A binder for this site on a DUF448 domain-containing protein from Actinomycetota faces a mixed chemical problem. The largely helical surface places nonpolar side chains among acidic and basic ones, so covering its hydrophobic parts risks stripping water from charges that then need new partners.

Target sequence: MQGVDSGPVQSPEPTPARTCVGCRTRTTKVDLLRVVVDGDEFVADRQGRLTGRGAYLHPNRECFELAVRRKALFRALRVSGQTRLDRLTAMFAAQE

Starting nanobody (VHH) sequence: EVQLVESGGGLVQAGGSLRLSCVASGIIIDDKWLAWYRQPPGNERDWVATIIVWYTSQADSVKGRFTVSRDNAKNTLYLQMNSLEPEDTATYYCWDNRRRIWGQGTLVTVSS

Modelled complex:
Amino acid sequence: MQGVDSGPVQSPEPTPARTCVGCRTRTTKVDLLRVVVDGDEFVADRQGRLTGRGAYLHPNRECFELAVRRKALFRALRVSGQTRLDRLTAMFAAQE
Amino acid sequence: EVQLVESGGGLVQAGGSLRLSCVASGIIIDDKWLAWYRQPPGNERDWVATIIVWYTSQADSVKGRFTVSRDNAKNTLYLQMNSLEPEDTATYYCWDNRRRIWGQGTLVTVSS
């Protein structure tokens, strides 16, 4: 009855590009850490499951330092200076 | 030669305070990512506090008790430690993130 033995082969969707807010390099989204605001903190959204505006950052200390210097996460996520960087800082500080 | 030299450690009773210093030579510390780590006896080195340019942050276990600061004129990083607890006993190290160098450490012992 409902046998369909062919259909078009779907090509994989290309991975979207995003700009790292630290170094400002455009690269594939899979190479970047998505950062969102959760309450009064910036948090890493590794699974892409958190709602809201996202910003993207290379997951390394150099790009995090650049983003902090430029206040790039505050500008990108449109939040005040009261929003805390503590969880991100702790995450990168643990990455010896 | 680039060096970080910590001082100010010692023996203190619980509830007391200490101020640690990290004097840098061979680099200018302003606008840098600098941090304090500590190594409790028999344990791994743990992050304590960080200053990144204008932003300071502390580990949850020391939040509200420890304050990191910098005096650029003296090329010195500080850690003000208040309300010390026995679990704060450790060797404290200064860290320069960009150069990946450690200081020699200064021992803090907090007695009950």
């Amino acid at each position: 009855m409902q046998g369909v033995d062919s259909g078009p082969v779907q090509s994989p969707e290309p991975t979207p590009a995003r700009t790292c807010v630290g170094c400002r390099t455009r690269t594939t989204k899979v190479d970047l850490l998505r950062v969102v605001v959760d309450g009064d903190e910036f948090v890493a959204d590794r699974q892409g499951r958190l709602t809201g505006r996202g910003a993207y950052l290379h997951p390394n200390r150099e790009c995090f330092e650049l983003a902090v210097r430029r206040k790039a996460l505050f500008r990108a996520l449109r939040v005040s200076g009261q929003t805390r960087l503590d969880r991100l800082t702790a995450m990168f500080a643990a990455q010896e | 030669e680039v060096q970080l030299v910590e001082s100010g450690g010692g023996l203190v009773q619980a509830g007391g305070s200490l101020r640690l210093s990290c004097v840098a030579s061979g680099i200018i510390i302003d606008d840098k990512w600098l941090a304090w780590y500590r190594q409790p006896p028999g344990n791994e080195r743990d992050w304590v506090a960080t200053i990144i340019v204008w932003y300071t942050s502390q580990a949850d276990s020391v939040k509200g008790r420890f304050t990191v600061s910098r005096d650029n004129a003296k090329n010195t990083l500080y850690l003000q430690m208040n309300s010390l607890e026995p679990e704060d006993t450790a060797t404290y190290y200064c860290w320069d993130n960009r150069r990946r160098i450690w200081g020699q450490g200064t021992l803090v012992t907090v007695s009950s």

All structures and binding effects described here are computational predictions, not experimental observations. Numbering is sequential along each chain and follows no antibody scheme. Target residues are marked as such, and all others belong to the binder. Each round is compared with the parent sequence, the best design up to that point.

## Round 1: W54->I

With W54->I, the design ranks far lower. In the parent sequence, this CDR2 tryptophan lies against target V68, K71, F74 and L85 and hydrogen-bonds to the backbone of target V68. The variant cannot be placed reliably, suggesting that the loop in its present form depends on contacts that isoleucine does not replace.

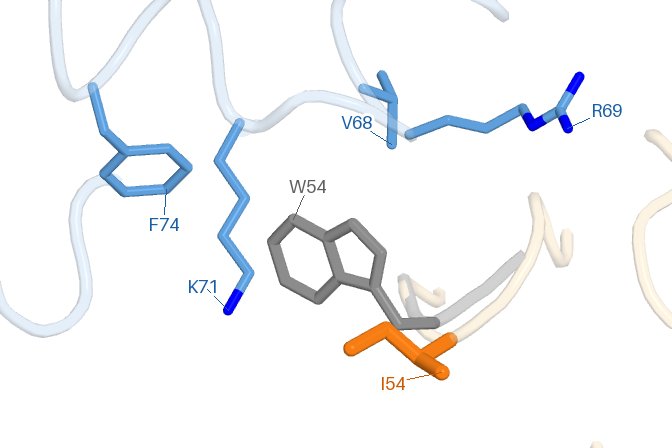
W54->I near target V68, K71 and F74, with the old side chain gray, the new one orange and target residues blue. Throughout, dashed lines are the polar contacts of just the one model drawn; a bond that most other predictions lack is treated as absent in the text.

## Round 2: K32->R

K32->R leaves the ranking essentially unchanged. Both lysine and arginine only graze target E65 from this CDR1 position, so charge and contact are conserved. The parent sequence keeps K32.

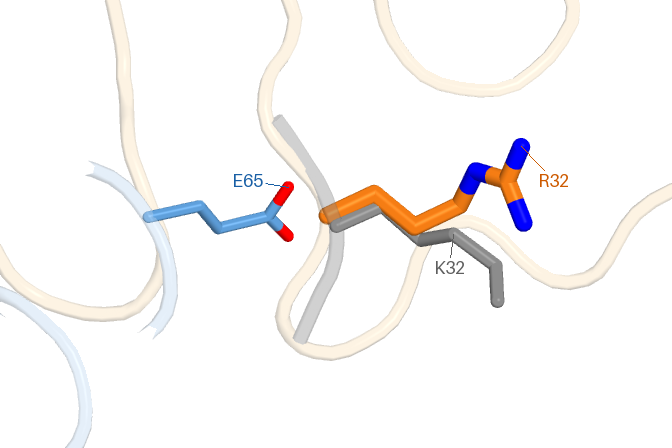
K32->R beside target E65.

## Round 3: V53->I + Y55->A

The modelled interface deteriorates sharply with V53->I + Y55->A. Beforehand, V53 rests on target R69, while Y55 lies against target R84 and L85 and hydrogen-bonds to target R84, D86 and the L85 backbone. No dependable binding geometry emerges afterwards. Losing the tyrosine contacts is a plausible cause, but the substitutions are not separated.

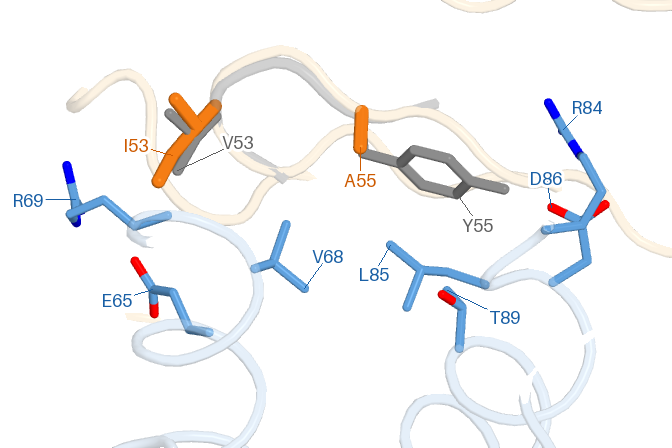
V53->I + Y55->A overlaid on the parent pose, near target R69, R84, L85 and D86.

## Round 4: Q58->Y + R100->K

Q58->Y + R100->K ranks higher and becomes the parent sequence. Q58 has no persistent contact, whereas Y58 forms a backbone hydrogen bond with target D86. In CDR3, the marginal contact of R100 with target E96 gives way to K100 lying near the like charge of target R61.

Nearby, Y55 gains contact with target F74 and a hydrogen bond to the target T83 backbone, and T56 gains a backbone hydrogen bond with target R84. Y55 and S57 lose their bonds to target D86. A better seating of CDR2 may explain the gain, although neither substitution can be credited alone.

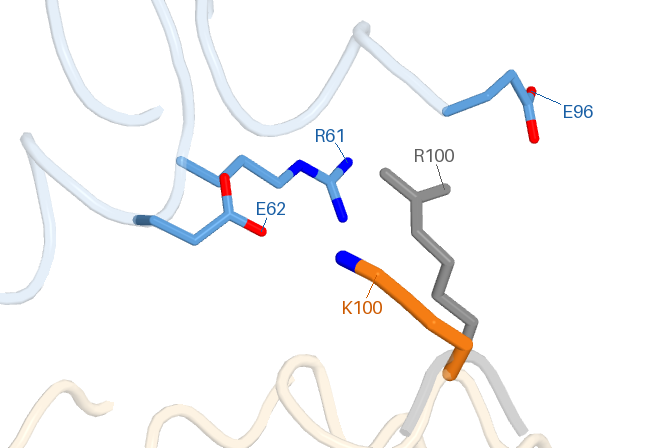
R100->K with target R61, E62 and E96.

## Round 5: W54->Y + K100->L

After W54->Y + K100->L, the modelled interaction gets much weaker. Tyrosine preserves the tryptophan's contacts with target V68 and K71, including the hydrogen bond, but not that with target F74. L100 makes no lasting contact, which ends the like-charge pairing with target R61.

Y55 and S57 regain their bonds to target D86, but Y55 leaves target F74 and T83, and W47 leaves target T89. Reduced nonpolar coverage may outweigh any electrostatic relief, with each substitution's share unresolved.

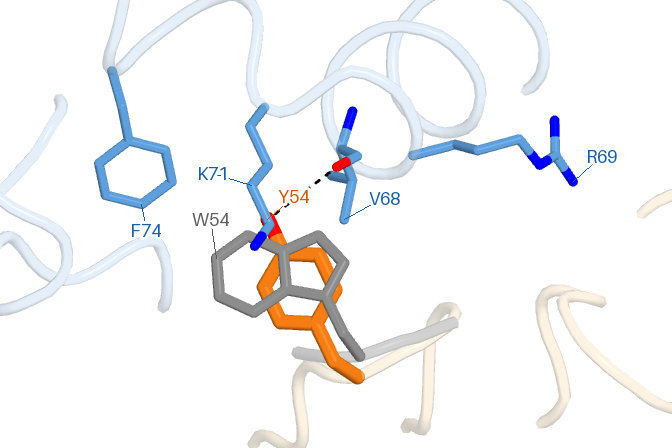
W54->Y among target V68, K71 and F74.

## Round 6: W33->R + V53->Q

The pair W33->R + V53->Q ranks far lower. In the parent sequence, W33 in CDR1 covers target R61, F64 and E65, and V53 touches target R69, but the variant has no trustworthy pose. Arginine replaces a broad aromatic face with a positive charge near target R61, a likely liability, though the glutamine may also contribute.

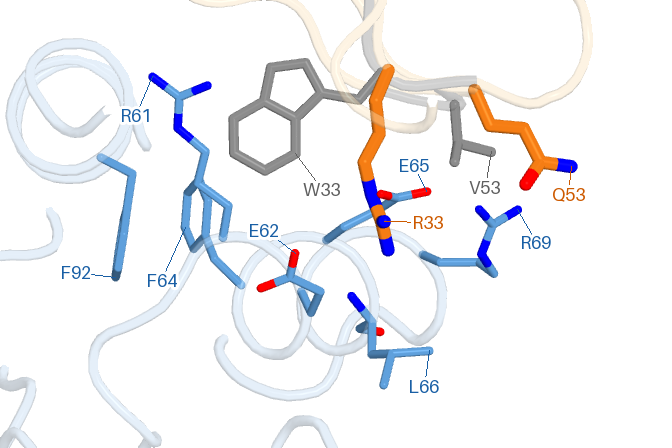
W33->R + V53->Q overlaid on the parent pose, near target R61, F64, E65 and R69.

## Round 7: N97->R

N97->R makes the modelled interaction much weaker. The neutral asparagine hydrogen-bonds to target R61, whereas arginine presses a like charge against it. R97 does reach the backbones of target A93 and Q95, but the binder shifts, separating D31 from target R69, Y37 from target A93 and W47 from target T89. The added length and charge appear to cost more than the new hydrogen bonds return.

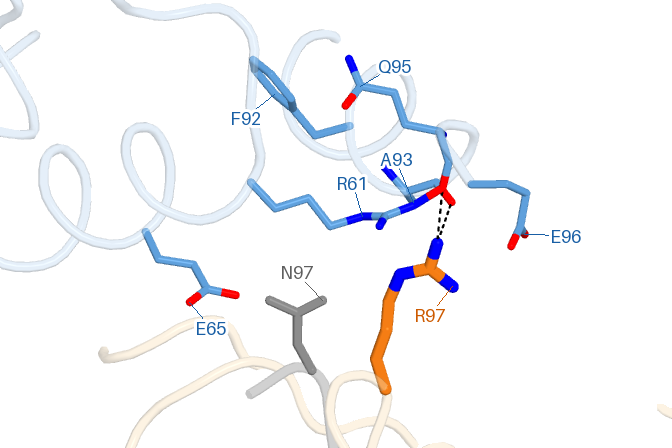
N97->R with target R61, A93 and Q95.

## Round 8: Y55->E

With Y55->E, the modelled interface deteriorates severely. The parent tyrosine lies against target F74, R84 and L85 and hydrogen-bonds to target R84 and the backbones of target T83 and L85. The variant yields no reliable arrangement. Glutamate could in principle pair with target R84, but its charge may be poorly accommodated beside nonpolar groups and backbone carbonyls.

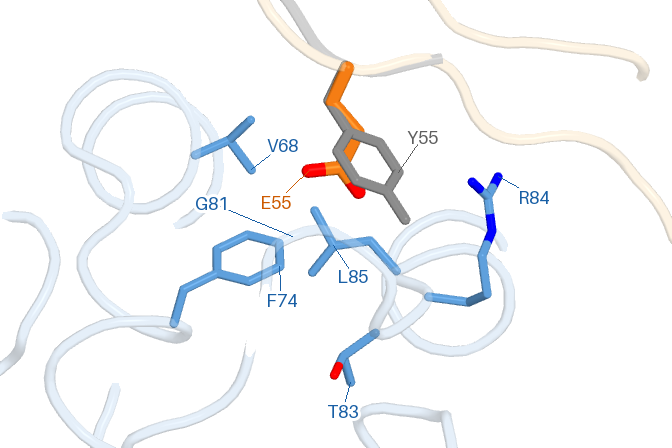
Y55->E overlaid on the parent pose, near target F74, T83, R84 and L85.

## Round 9: Y55->S

Y55->S ranks far below the parent sequence. Serine retains a hydroxyl but offers little nonpolar surface in place of the tyrosine's contacts with target F74, R84 and L85. The binder's position becomes uncertain, suggesting that a small side chain with a hydroxyl is not in itself sufficient.

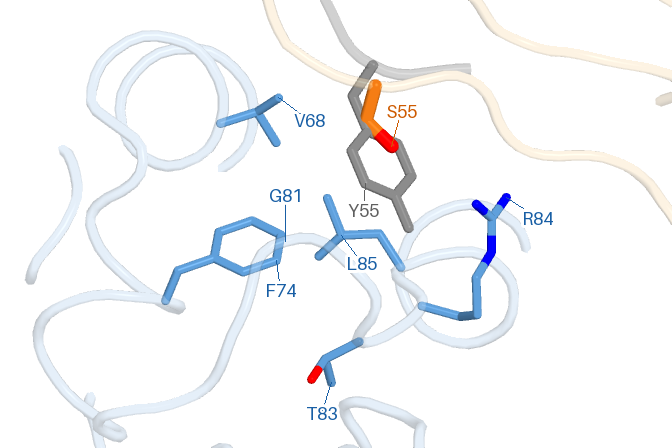
Y55->S overlaid on the parent pose, near target V68, F74, R84 and L85.

## Round 10: T50->Q + Y58->W

The modelled interaction gets far weaker with T50->Q + Y58->W. In the parent sequence, T50 sits against target T89 and Y58 makes its backbone bond with target D86. The variant gives no convincing complex. Both replacements are larger and could crowd the interface, but the responsible one cannot be identified.

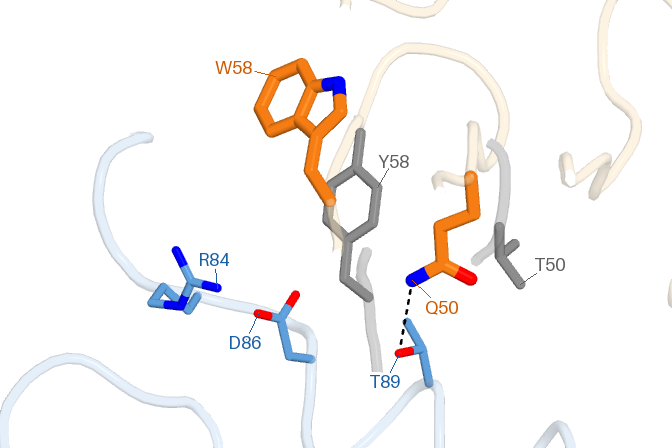
T50->Q + Y58->W with target R84, D86 and T89.

## Round 11: Y55->F + S57->V

Under Y55->F + S57->V, the modelled interface deteriorates greatly. Each substitution removes a hydroxyl from a hydrogen-bonding residue: Y55 bonds to target T83, R84 and L85, and S57 to target T89. No secure pose remains. Lost polar contacts or the branching of valine could be responsible, and phenylalanine cannot be judged separately.

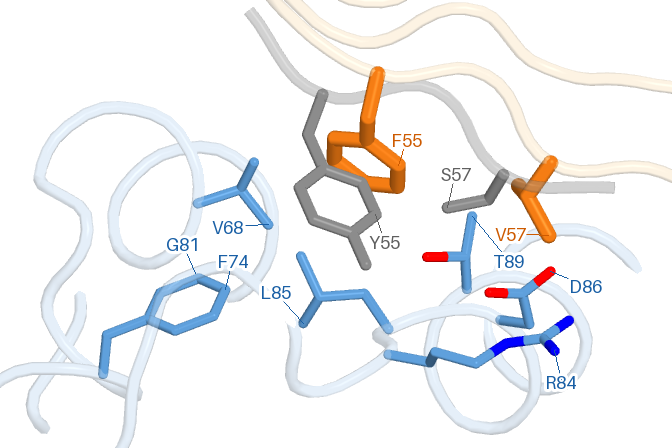
Y55->F + S57->V near target R84, L85, D86 and T89.

## Round 12: Y55->R + S57->V

The variant carrying Y55->R + S57->V ranks far lower. Its placement is unresolved, but arginine would bring a like charge toward target R84, and valine cannot reproduce the serine's hydrogen bond to target T89. Because this round and the previous one share S57->V, that substitution could underlie both results.

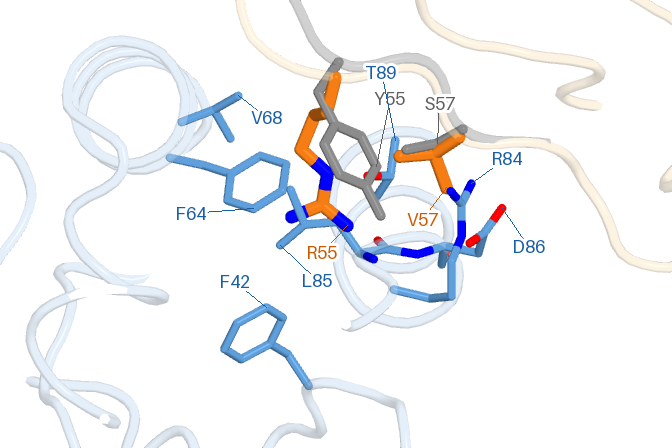
Y55->R + S57->V overlaid on the parent pose, near target R84, L85, D86 and T89.

## Round 13: Y55->H + W95->G

Y55->H + W95->G ranks about level with the parent sequence and is not carried forward. Of the tyrosine's contacts, histidine keeps only the packing against target L85, while glycine removes a faint contact with target R61.

Elsewhere, W33 gains target T89 and A93, and D96 forms a salt bridge with target R61 as N97 and K100 disengage from that residue. I52 loses target E65. These changes may offset one another, and the tyrosine's network is evidently dispensable in this combination.

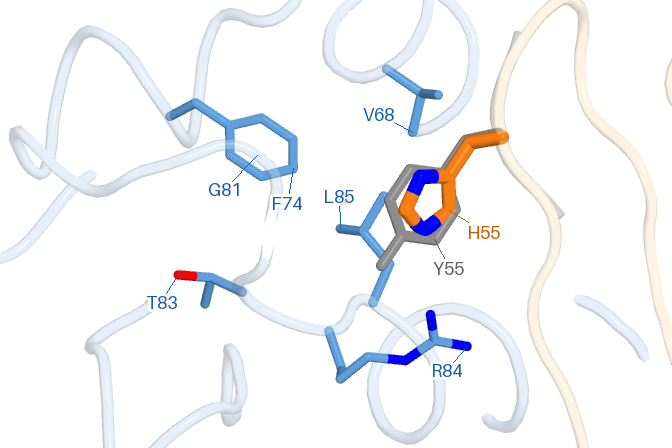
Y55->H with target F74, T83, R84 and L85.

## Round 14: D31->Q

D31->Q weakens the modelled interaction. Glutamine keeps the backbone hydrogen bond with target R69 and adds another bond to it, but removes a negative charge near that arginine. Y55 also loses its packing against target F74 and R84 and its bond to target T83, while Y55 and S57 bond to target D86 again. Charge complementarity may matter more here than the added hydrogen bond.

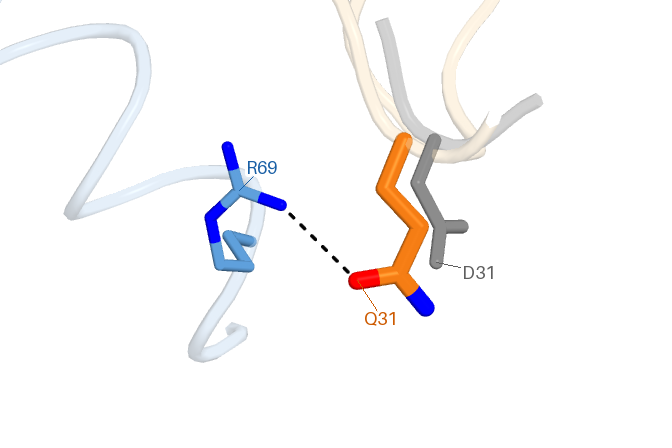
D31->Q beside target R69.

## Round 15: Y55->T

The modelled interface improves with Y55->T, which enters the parent sequence. Threonine gives up the tyrosine's contacts with target F74, T83, R84 and L85 and settles against target V68. Its methyl group, absent from serine, may explain why these similar residues fare so differently.

The contacts do not fully explain the gain, since D31 loses its backbone bond with target R69 and I52 loses target F64. W54 also loses its bond to target V68 and is left without a stable partner.

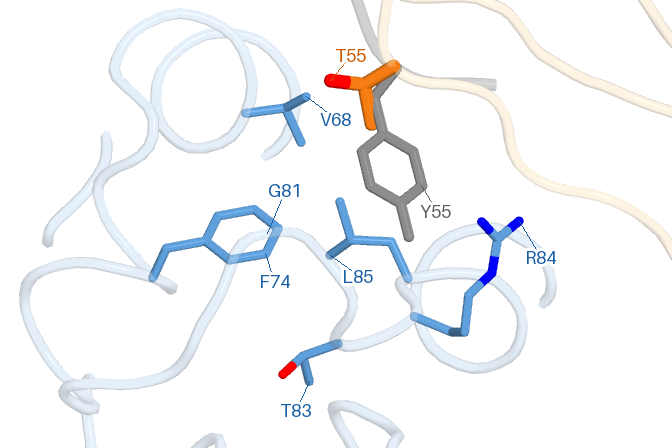
Y55->T among target V68, F74, R84 and L85.

## Round 16: V53->A + T56->I

With V53->A + T56->I, the modelled interaction holds steady, and the parent sequence is retained. Alanine reduces the contact with target R69 to a light touch. I56 preserves the backbone hydrogen bond with target R84, which needs no side-chain hydroxyl. I52 regains target F64, and R98 moves away from the like charge of target R69, without evident net benefit.

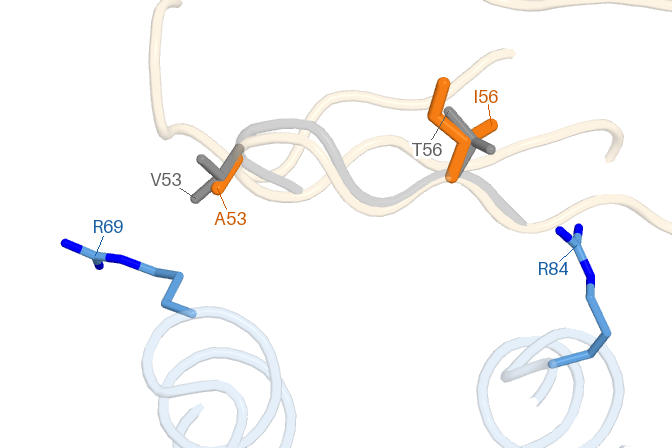
V53->A + T56->I with target R69 and R84.

## Round 17: V53->A + W54->D

The modelled interaction gets stronger with V53->A + W54->D, and both substitutions are carried forward. A53 again only brushes target R69. Aspartate replaces the now disengaged tryptophan and forms a salt bridge with target K71, which also gains a hydrogen bond from T55.

Since V53->A also appears in the neutral round 16, the new charge pair is the likelier source of the gain, although it is not tested alone. The contrast with rounds 1 and 5 suggests that the cost of replacing W54 depends on its neighbours.

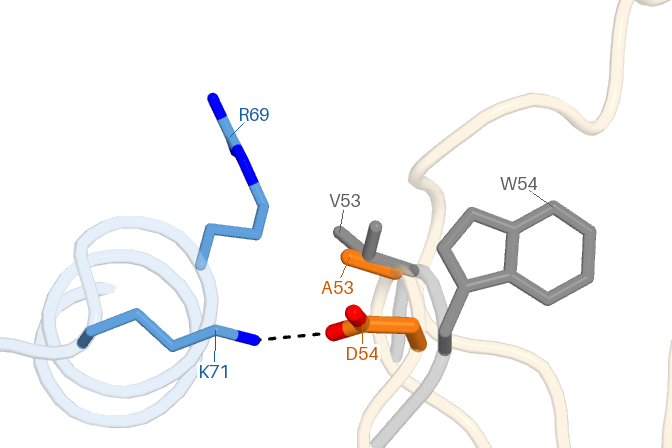
V53->A + W54->D with target R69 and K71.

## Round 18: T56->L + R98->K

T56->L + R98->K makes no appreciable difference to the ranking, and neither is kept. Leucine trades the backbone bond with target R84 for glancing contacts with target R84 and D86, while Y37 gains a possibly compensating hydrogen bond to target R61. R98, initially paired with target E65, has no regular partner by this stage, and lysine finds none either.

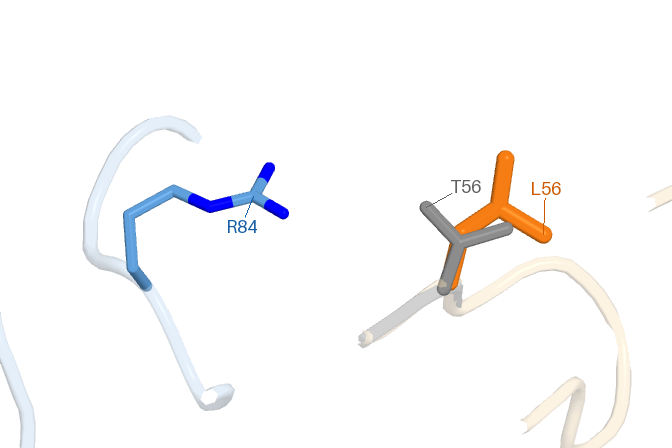
T56->L beside target R84.

## Round 19: S57->I

With S57->I, the modelled interface deteriorates markedly. Isoleucine lies against target L85, D86 and T89 but forfeits the serine's hydrogen bond to target T89. The flanking backbone bonds, from T56 to target R84 and from Y58 to target D86, also disappear.

Like charges now meet, with D60 near target D86 and K63 near target R84, although K100 gains a salt bridge with target E62. A branched nonpolar side chain seems to disturb the alignment of this segment, consistent with both variants containing S57->V.

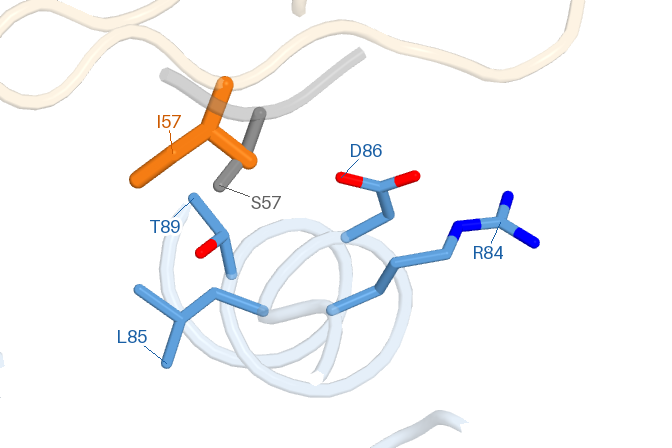
S57->I with target R84, L85, D86 and T89.

## The resulting design and the site's preferences

The best design overall comes from round 17 and ranks far higher than the starting nanobody, with a confidently predicted interface. It carries V53->A + W54->D + Y55->T + Q58->Y + R100->K.

Final sequence: EVQLVESGGGLVQAGGSLRLSCVASGIIIDDKWLAWYRQPPGNERDWVATIIADTTSYADSVKGRFTVSRDNAKNTLYLQMNSLEPEDTATYYCWDNRRKIWGQGTLVTVSS

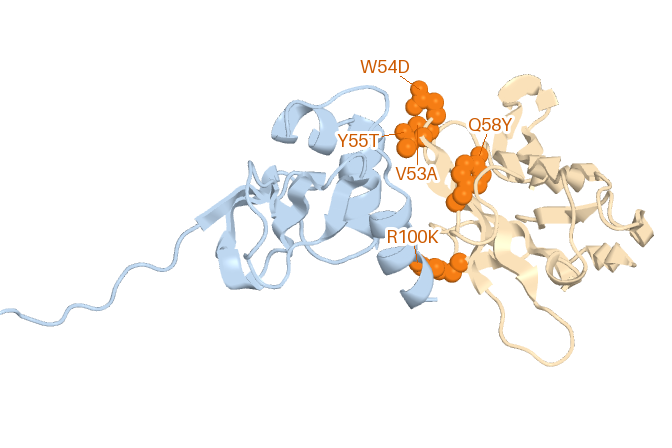
The final complex, with the target pale blue, the binder pale orange and side chains that differ from the start as orange spheres.

The predictions favor nonpolar coverage of the target helices, bordered by matched polar groups. Aromatic W33 covers target R61, F64 and E65, and aliphatic I52 meets target E65, V68 and R69. The framework contributes through W47 against target T89, A90 and A93, Y37 bonded to the target A93 backbone, and K63 paired with target D86. Of these positions only W33 is varied, and only within a pair.

The target's basic residues are best served in the models by acidic or neutral polar partners: D31 for target R69, D54 for target K71 when T55 is present, and N97 for target R61. In CDR2, the predictions favor threonine at 55 against target V68, a compact residue such as T50 against target T89, and a small hydroxyl-bearing S57 between the backbone bonds to target R84 and D86. Binder positions 32, 56 and 98 appear to tolerate the replacements tried.

The same predictions argue against arginine at binder position 97 and probably 33, loss of the acid at 31, serine or glutamate at 55, and branched hydrophobic residues at 57. They also disfavor the tested replacements of W54 while its ring engages the target, and favor aspartate there in a loop where that ring has already lost its contacts.